# Designing a nanobody against MAK31

The target is MAK31, a subunit of the N-terminal acetyltransferase C complex from Kluyveromyces.

Target sequence: MNNLSSVKLHDLLGQALYVTLSETRSLTGKLIAIDCKANLLLDEVVENNEGHVRRMGLVSVPFAAVSSVKIKKELVSQIQAMKASIHSQYG

Starting nanobody, numbered sequentially along the chain: QVQLAESGGGLVQPGGSLRLSCSASGGTGYFAYMGWYRQAPGKQRELVASILDAGGIITNYADSVKGRFTISRDNVEKRVYLEMNNLKPEDTAVYYCNAKDLTRNYWGQGTQVTVSS

Folding the sequences together gives this model.
Amino acid sequence: MNNLSSVKLHDLLGQALYVTLSETRSLTGKLIAIDCKANLLLDEVVENNEGHVRRMGLVSVPFAAVSSVKIKKELVSQIQAMKASIHSQYG
Amino acid sequence: QVQLAESGGGLVQPGGSLRLSCSASGGTGYFAYMGWYRQAPGKQRELVASILDAGGIITNYADSVKGRFTISRDNVEKRVYLEMNNLKPEDTAVYYCNAKDLTRNYWGQGTQVTVSS
């Protein structure tokens, strides 16, 4: 079973994220940067707001406004395996 | 399950100092974001200070507290601190600890800070 506690926010750079902002508003997009004001810069964003779907392109989301970040379970496993391999190569 | 517990609140005179502490217990332990919010009677809860682990550490402060308040964290003990100096009556509020991992958002119960002569 995948353990998200080992996944750090910067491990998600380049990955497709499902980001919830509220019970009725969510975004999907690719995390391309985290800026110096703690904003997530998401590209290829699709917003779902109360069931209404909208393409928004590039969006900056303050992390304080984020309720949750989700990724596919198989991606969690891939990130965990990559981090273990990197430590082994340098350890 | 994660539980947040605040401490360090109290009554202090204007110009005084307090140090708030928030400890997190339970859960699997990584919090990308930790912060302090405050709410005065009849007002909306507002961000006071936050600290984000994004590979480097990013801190943010409300304009009203810059230069007076300092946020810090201890990831080993899963604690976040707020050093509050040169306190003013307008800093009077209930202060809430907030922590976020990637999937959940946690709040403490709050600690009262009262700045009055």

All structures and outcomes here are model predictions, and experiments might show something different.

## 1. T103→H

The binder's T103, in CDR3, brushes the target's L4, S67, S68 and V69. How does histidine compare with the reference, the best design so far, which for now is the starting nanobody?

The prediction is essentially unchanged, so the swap is not kept. H103 also grazes the target's K70, while the binder's K100 loses its hydrogen bond to the backbone of target F63. Such light contacts probably count for little.

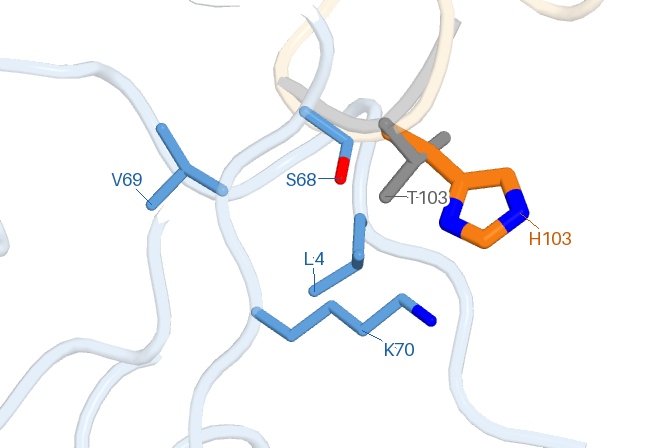
T103→H beside target L4, S68, V69 and K70, with the old side chain gray, the new one orange and target residues blue. Here and below, any dashes link polar atoms that lie close in one sampled model; the text follows the consensus of the predictions, so the two can differ.

## 2. R104→K

Next in CDR3, R104 only skims the target's S67. Does it matter which positive side chain sits here?

Predicted binding stays level, and arginine remains. Lysine skims S67 too. Elsewhere, binder Y30 gains a hydrogen bond to the backbone of target L9, and binder A32 meets target F63, without evident benefit.

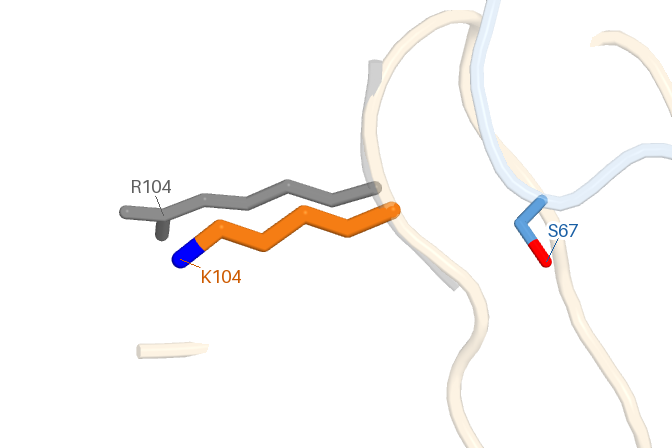
R104→K next to target S67.

## 3. G55→Q

In CDR2, the backbone of G55 hydrogen-bonds to the target's H10. What happens when this residue acquires glutamine's side chain?

The result is a predicted loss, and the variant cannot be placed reliably on the target. Glycine may permit a backbone shape or a close approach that glutamine hinders.

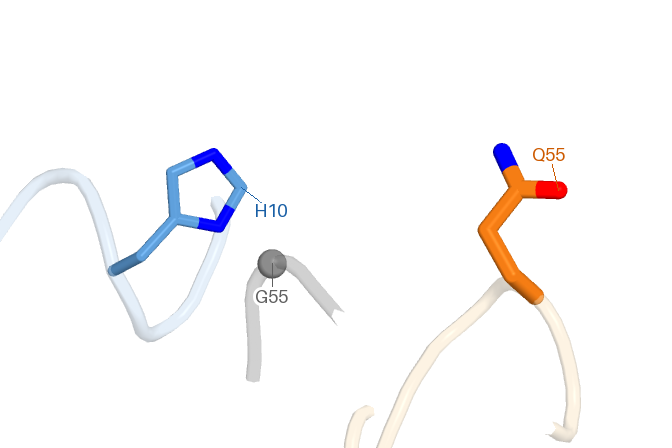
G55→Q near target H10, with the variant overlaid on the reference pose.

## 4. A54→L

The binder's A54, also in CDR2, rests against I34 on a target strand. How does a larger hydrophobic residue fare?

Leucine brings a predicted loss, with no dependable binding pose. It suits I34 chemically, so the likelier problem is lack of room.

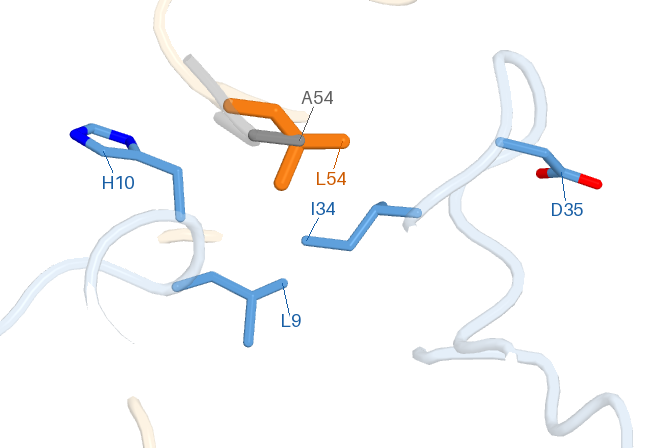
A54→L among target L9, H10, I34 and D35.

## 5. L52→I

L52 of CDR2 nestles against the target's hydrophobic L9, A38 and F63. What does its isomer, isoleucine, do here?

It gives a predicted loss and leaves the pose uncertain. Isoleucine branches closer to the backbone, which may fit this patch less well.

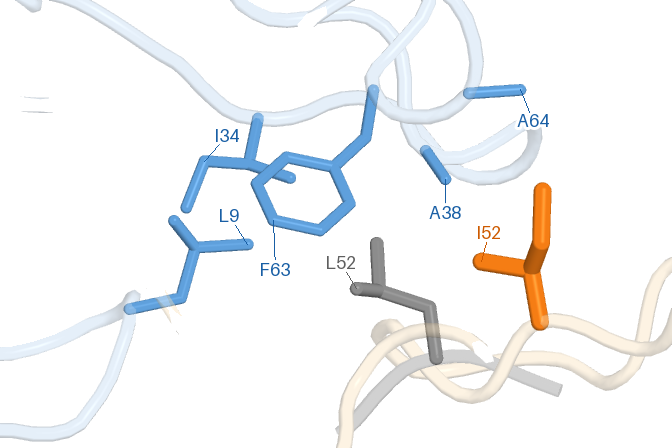
L52→I with target L9, I34, A38, F63 and A64.

## 6. Y30→D

In CDR1, Y30 lies against the target's K8. What comes of offering that lysine a negatively charged aspartate?

A predicted loss follows, and no convincing pose emerges. An aromatic ring can lie along lysine's hydrocarbon stem, and the short aspartate probably cannot replace that surface.

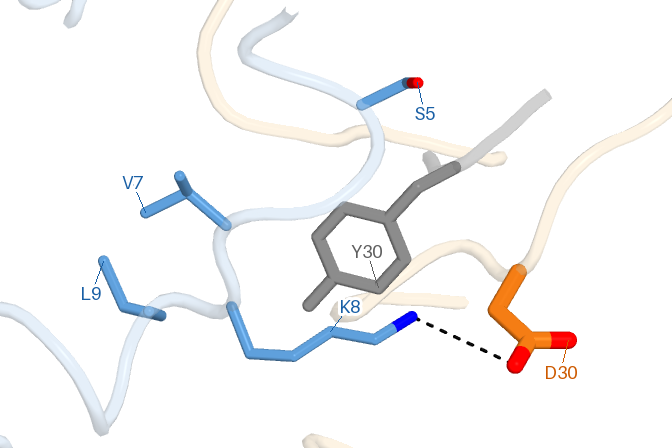
Y30→D beside target S5, V7, K8 and L9.

## 7. K100→W

The binder's K100, in CDR3, touches target F63 and hydrogen-bonds to the backbone of F63, A64 and V66. How does tryptophan do in its place?

This is a predicted loss, without a trustworthy pose. Lysine's charged tip likely suits the backbone carbonyls at the end of this short target helix, an arrangement that a rigid ring cannot copy.

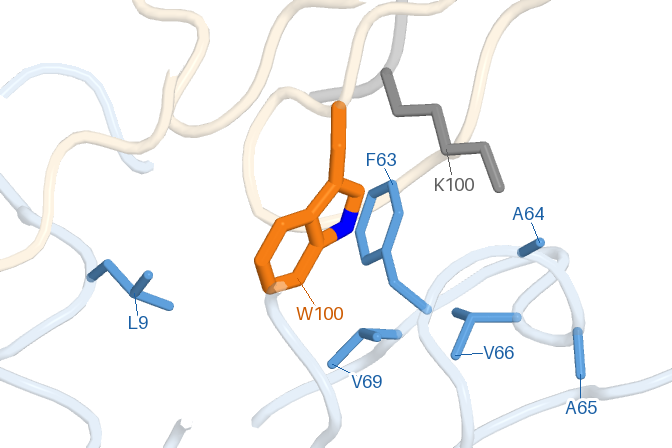
K100→W with target L9, F63, A64, A65, V66 and V69.

## 8. K100→S

The reference still has K100 bonded to the target backbone at F63, A64 and V66. What about small, polar serine?

Serine also yields a predicted loss and an unresolved pose. Bulk alone therefore seems not to be the issue, and lysine's reach and charge probably matter.

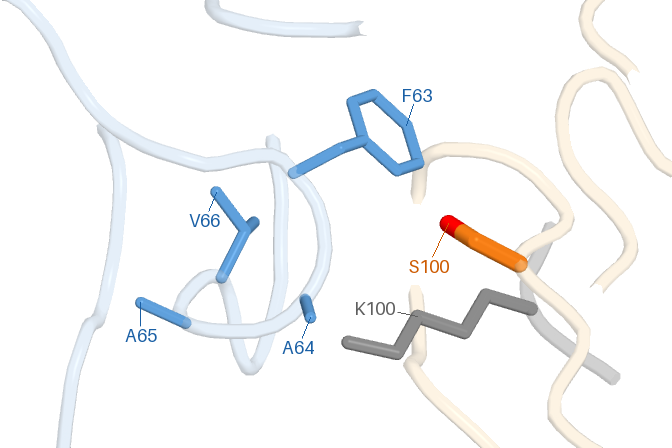
K100→S near target F63, A64, A65 and V66.

## 9. Y33→F

The binder's Y33, just beyond A32 in CDR1, presses on the target's F63 and A64. What is the effect of removing its hydroxyl?

The swap earns a predicted gain and enters the reference. F33 keeps the same partners, and a plain ring may suit their nonpolar surface better. Binder Y30 now bonds to the backbone of target L9, binder A32 touches target F63, and K100 loses its bond to F63. Those shifts also appeared in steps 1 and 2 without changing the outcome.

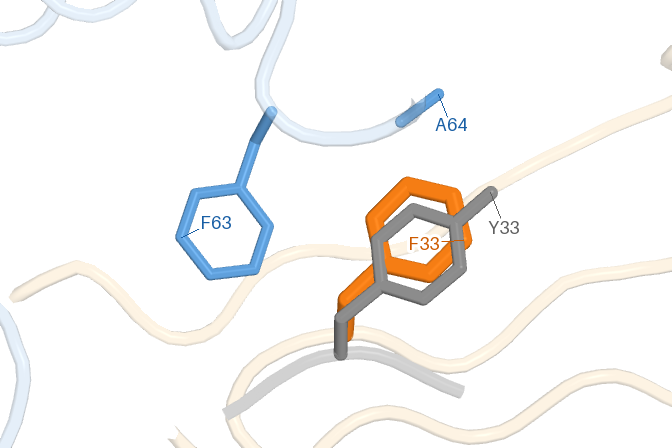
Y33→F against target F63 and A64.

## 10. D101→S

D101 in CDR3 has no lasting contact with the target. What follows when serine replaces its negative charge?

Another predicted gain results, and S101 is carried forward. Serine makes no steady contact either, but neighbouring K100 recovers its hydrogen bond to the backbone of target F63. Removing the adjacent charge may free the lysine to engage the target, though that is only an inference.

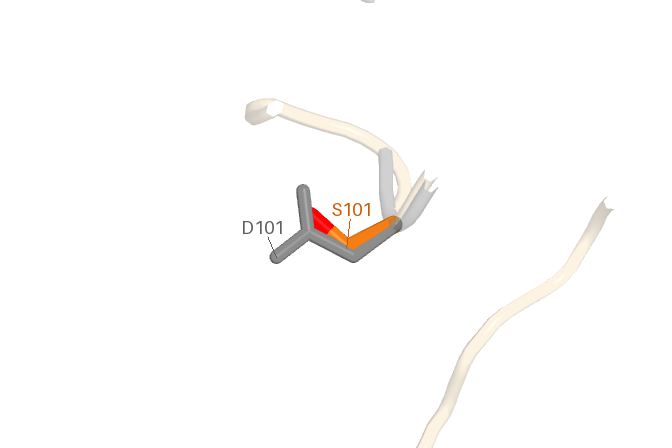
D101→S, with no target residue close enough to draw.

## 11. A32→Y

In the current reference, A32 of CDR1 touches the target's F63. How does tyrosine fare beside that ring?

The predicted loss is large, and the variant finds no reliable pose. Alanine probably occupies a tight space that cannot hold an aromatic side chain.

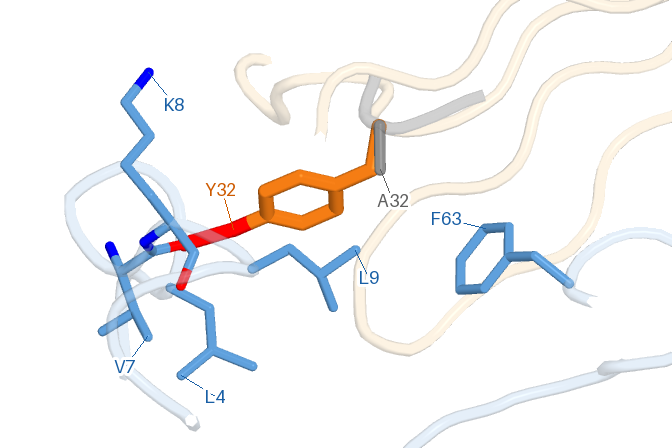
A32→Y among target L4, V7, K8, L9 and F63.

## 12. I57→P

I57 sits in CDR2 without steadily touching the target. What does proline, which restricts the backbone, do here?

Proline delivers a predicted gain and joins the reference. It forms no steady contact, so contacts do not explain the result. It may stiffen the loop in a useful shape.

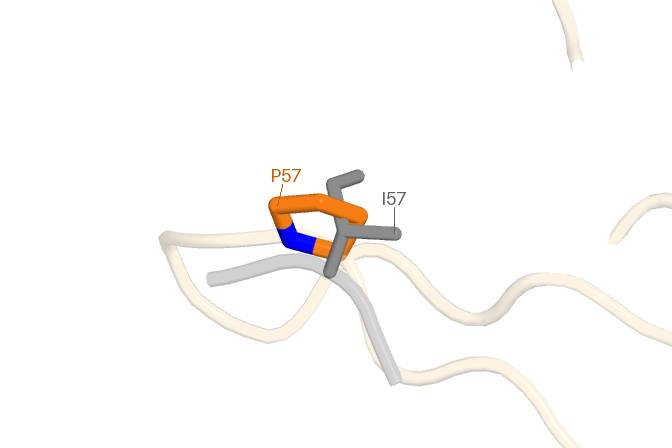
I57→P, with no target residue within drawing range.

## 13. F31→L

F31 of CDR1 has no persistent partner on the target. Does trading its ring for leucine matter?

The prediction hardly moves, and F31 stays. Leucine also lacks a partner, suggesting that the interface does not need this ring.

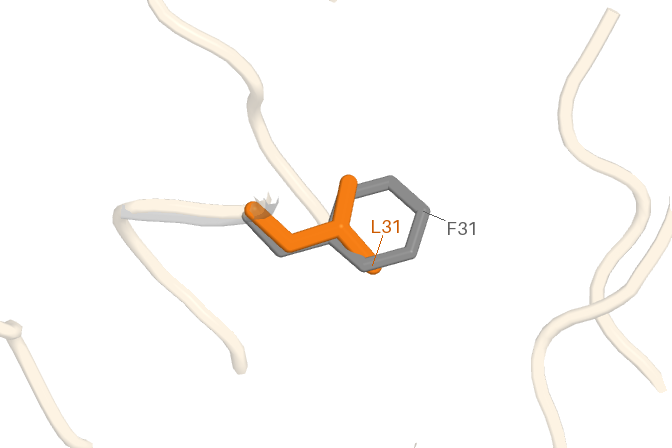
F31→L, with no target residue near enough to show.

## 14. G29→S

G29, in the same loop, makes no steady contact with the target. How does the design respond to serine?

The swap is neutral in the prediction and is set aside. S29 stays clear of the target, and the loop apparently tolerates a small side chain.

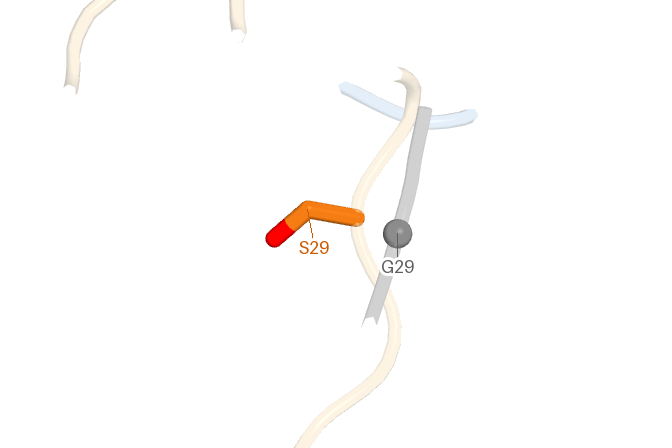
G29→S, with no target residue close enough to appear.

## 15. L52→I

The binder's L52 still contacts target L9, A38 and F63, but the reference now carries F33, P57 and S101. How does isoleucine behave in this setting?

It produces a large predicted loss. I52 touches the same residues, while binder I58 loses contact with target A38. Together with step 5, this suggests that leucine's shape matters beyond its hydrophobicity.

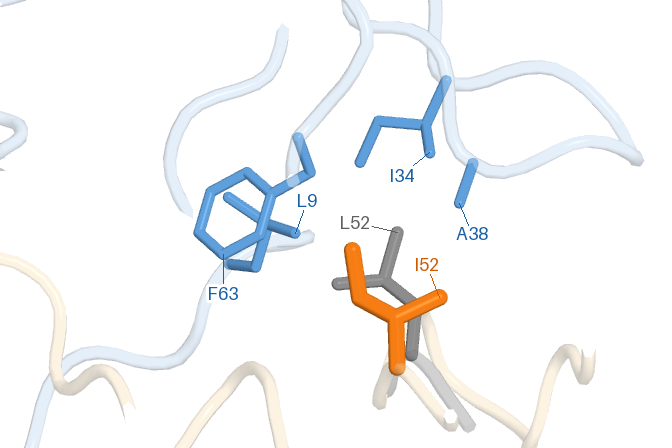
L52→I beside target L9, I34, A38 and F63.

## 16. N105→S

N105 of CDR3 holds no stable contact with the target. What changes with a smaller polar residue?

Predicted binding is about the same, so asparagine is retained. Serine finds no partner either, which probably explains the indifference.

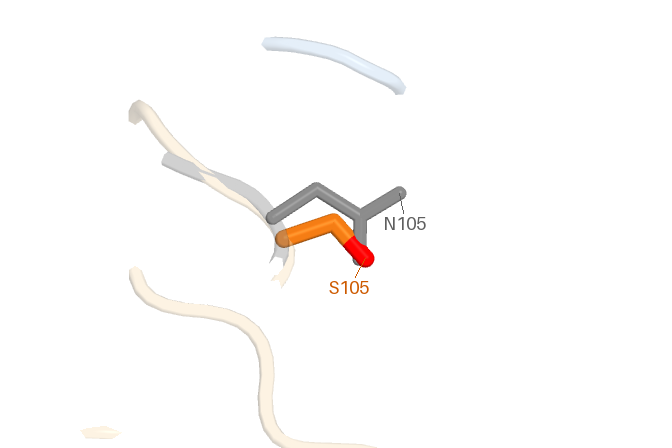
N105→S, with no target residue in range to draw.

## 17. Y30→Q

The binder's Y30 now lies against target K8 and hydrogen-bonds to the backbone of L9. How does glutamine compare?

The answer is a predicted loss. Q30 hydrogen-bonds to K8 but gives up both the packing and the bond to L9, while framework residue N60 gains a bond to the backbone of target K37. As with aspartate, a polar partner for K8 seems a poor exchange for tyrosine's ring.

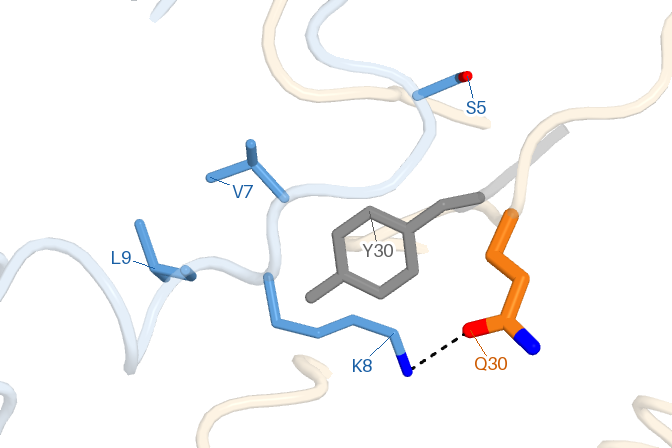
Y30→Q with target S5, V7, K8 and L9.

## 18. K100→I

The binder's K100 leans on target F63 and A64 and bonds to the backbone of both, and to that of V66. What happens with hydrophobic isoleucine?

A large predicted loss results. I100 keeps the packing, but the hydrogen bonds vanish. Binder A32 gains contact with target L9, and binder I58 leaves target A38. All three replacements lack lysine's long, charged arm, which likely anchors CDR3.

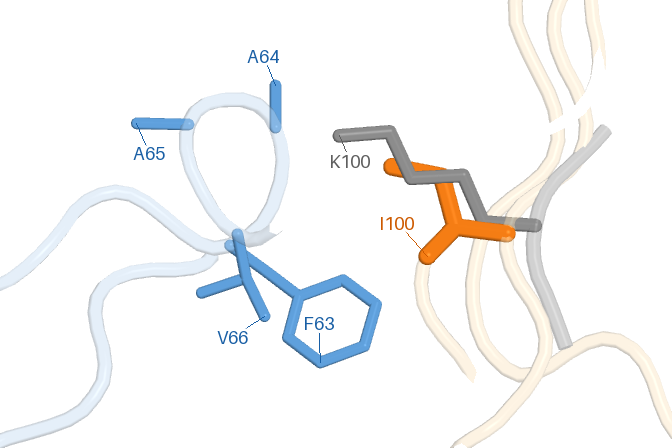
K100→I near target F63, A64, A65 and V66.

## The final design and what the target asks for

The best design comes from step 12 and combines Y33→F, I57→P and D101→S. It shows a large predicted gain over the start, with moderate confidence in its modelled interface.

Final sequence: QVQLAESGGGLVQPGGSLRLSCSASGGTGYFAFMGWYRQAPGKQRELVASILDAGGPITNYADSVKGRFTISRDNVEKRVYLEMNNLKPEDTAVYYCNAKSLTRNYWGQGTQVTVSS

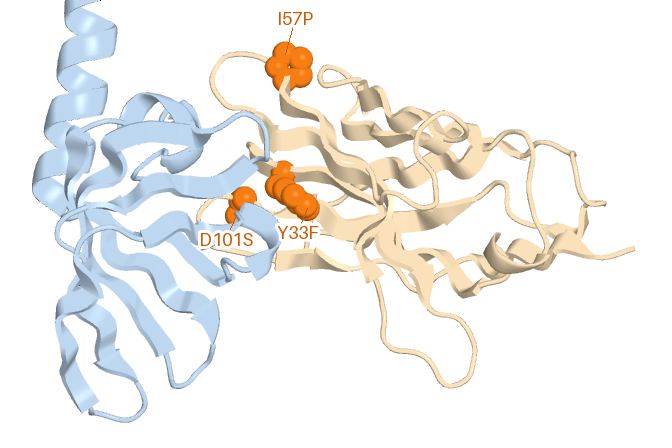
The whole final complex, with the target pale blue, the binder pale orange and the side chains that differ from the start as orange spheres.

The predictions favor closely fitted nonpolar side chains on the target's L9, A38, F63 and A64, with leucine at binder position 52 and phenylalanine at 33. They favor lysine at 100, bonding to the target backbone at F63, A64 and V66, and tyrosine at 30, engaging target K8 and L9. Small residues are preferred at binder positions 32, 54 and 55, facing target F63, I34 and H10 respectively. Away from direct contact, proline at 57 and serine at 101 are favored.

Other modelled contacts go untested. Binder L102 covers target V7, L9 and L12 and pairs backbones with V69, while binder I58 rests on target C36 and A38. Target K37 touches binder N60 and lies near the like charge of binder K66.

The predictions argue against adding bulk at the small positions, putting isoleucine at 52, trading Y30 for a smaller polar residue, or giving up K100.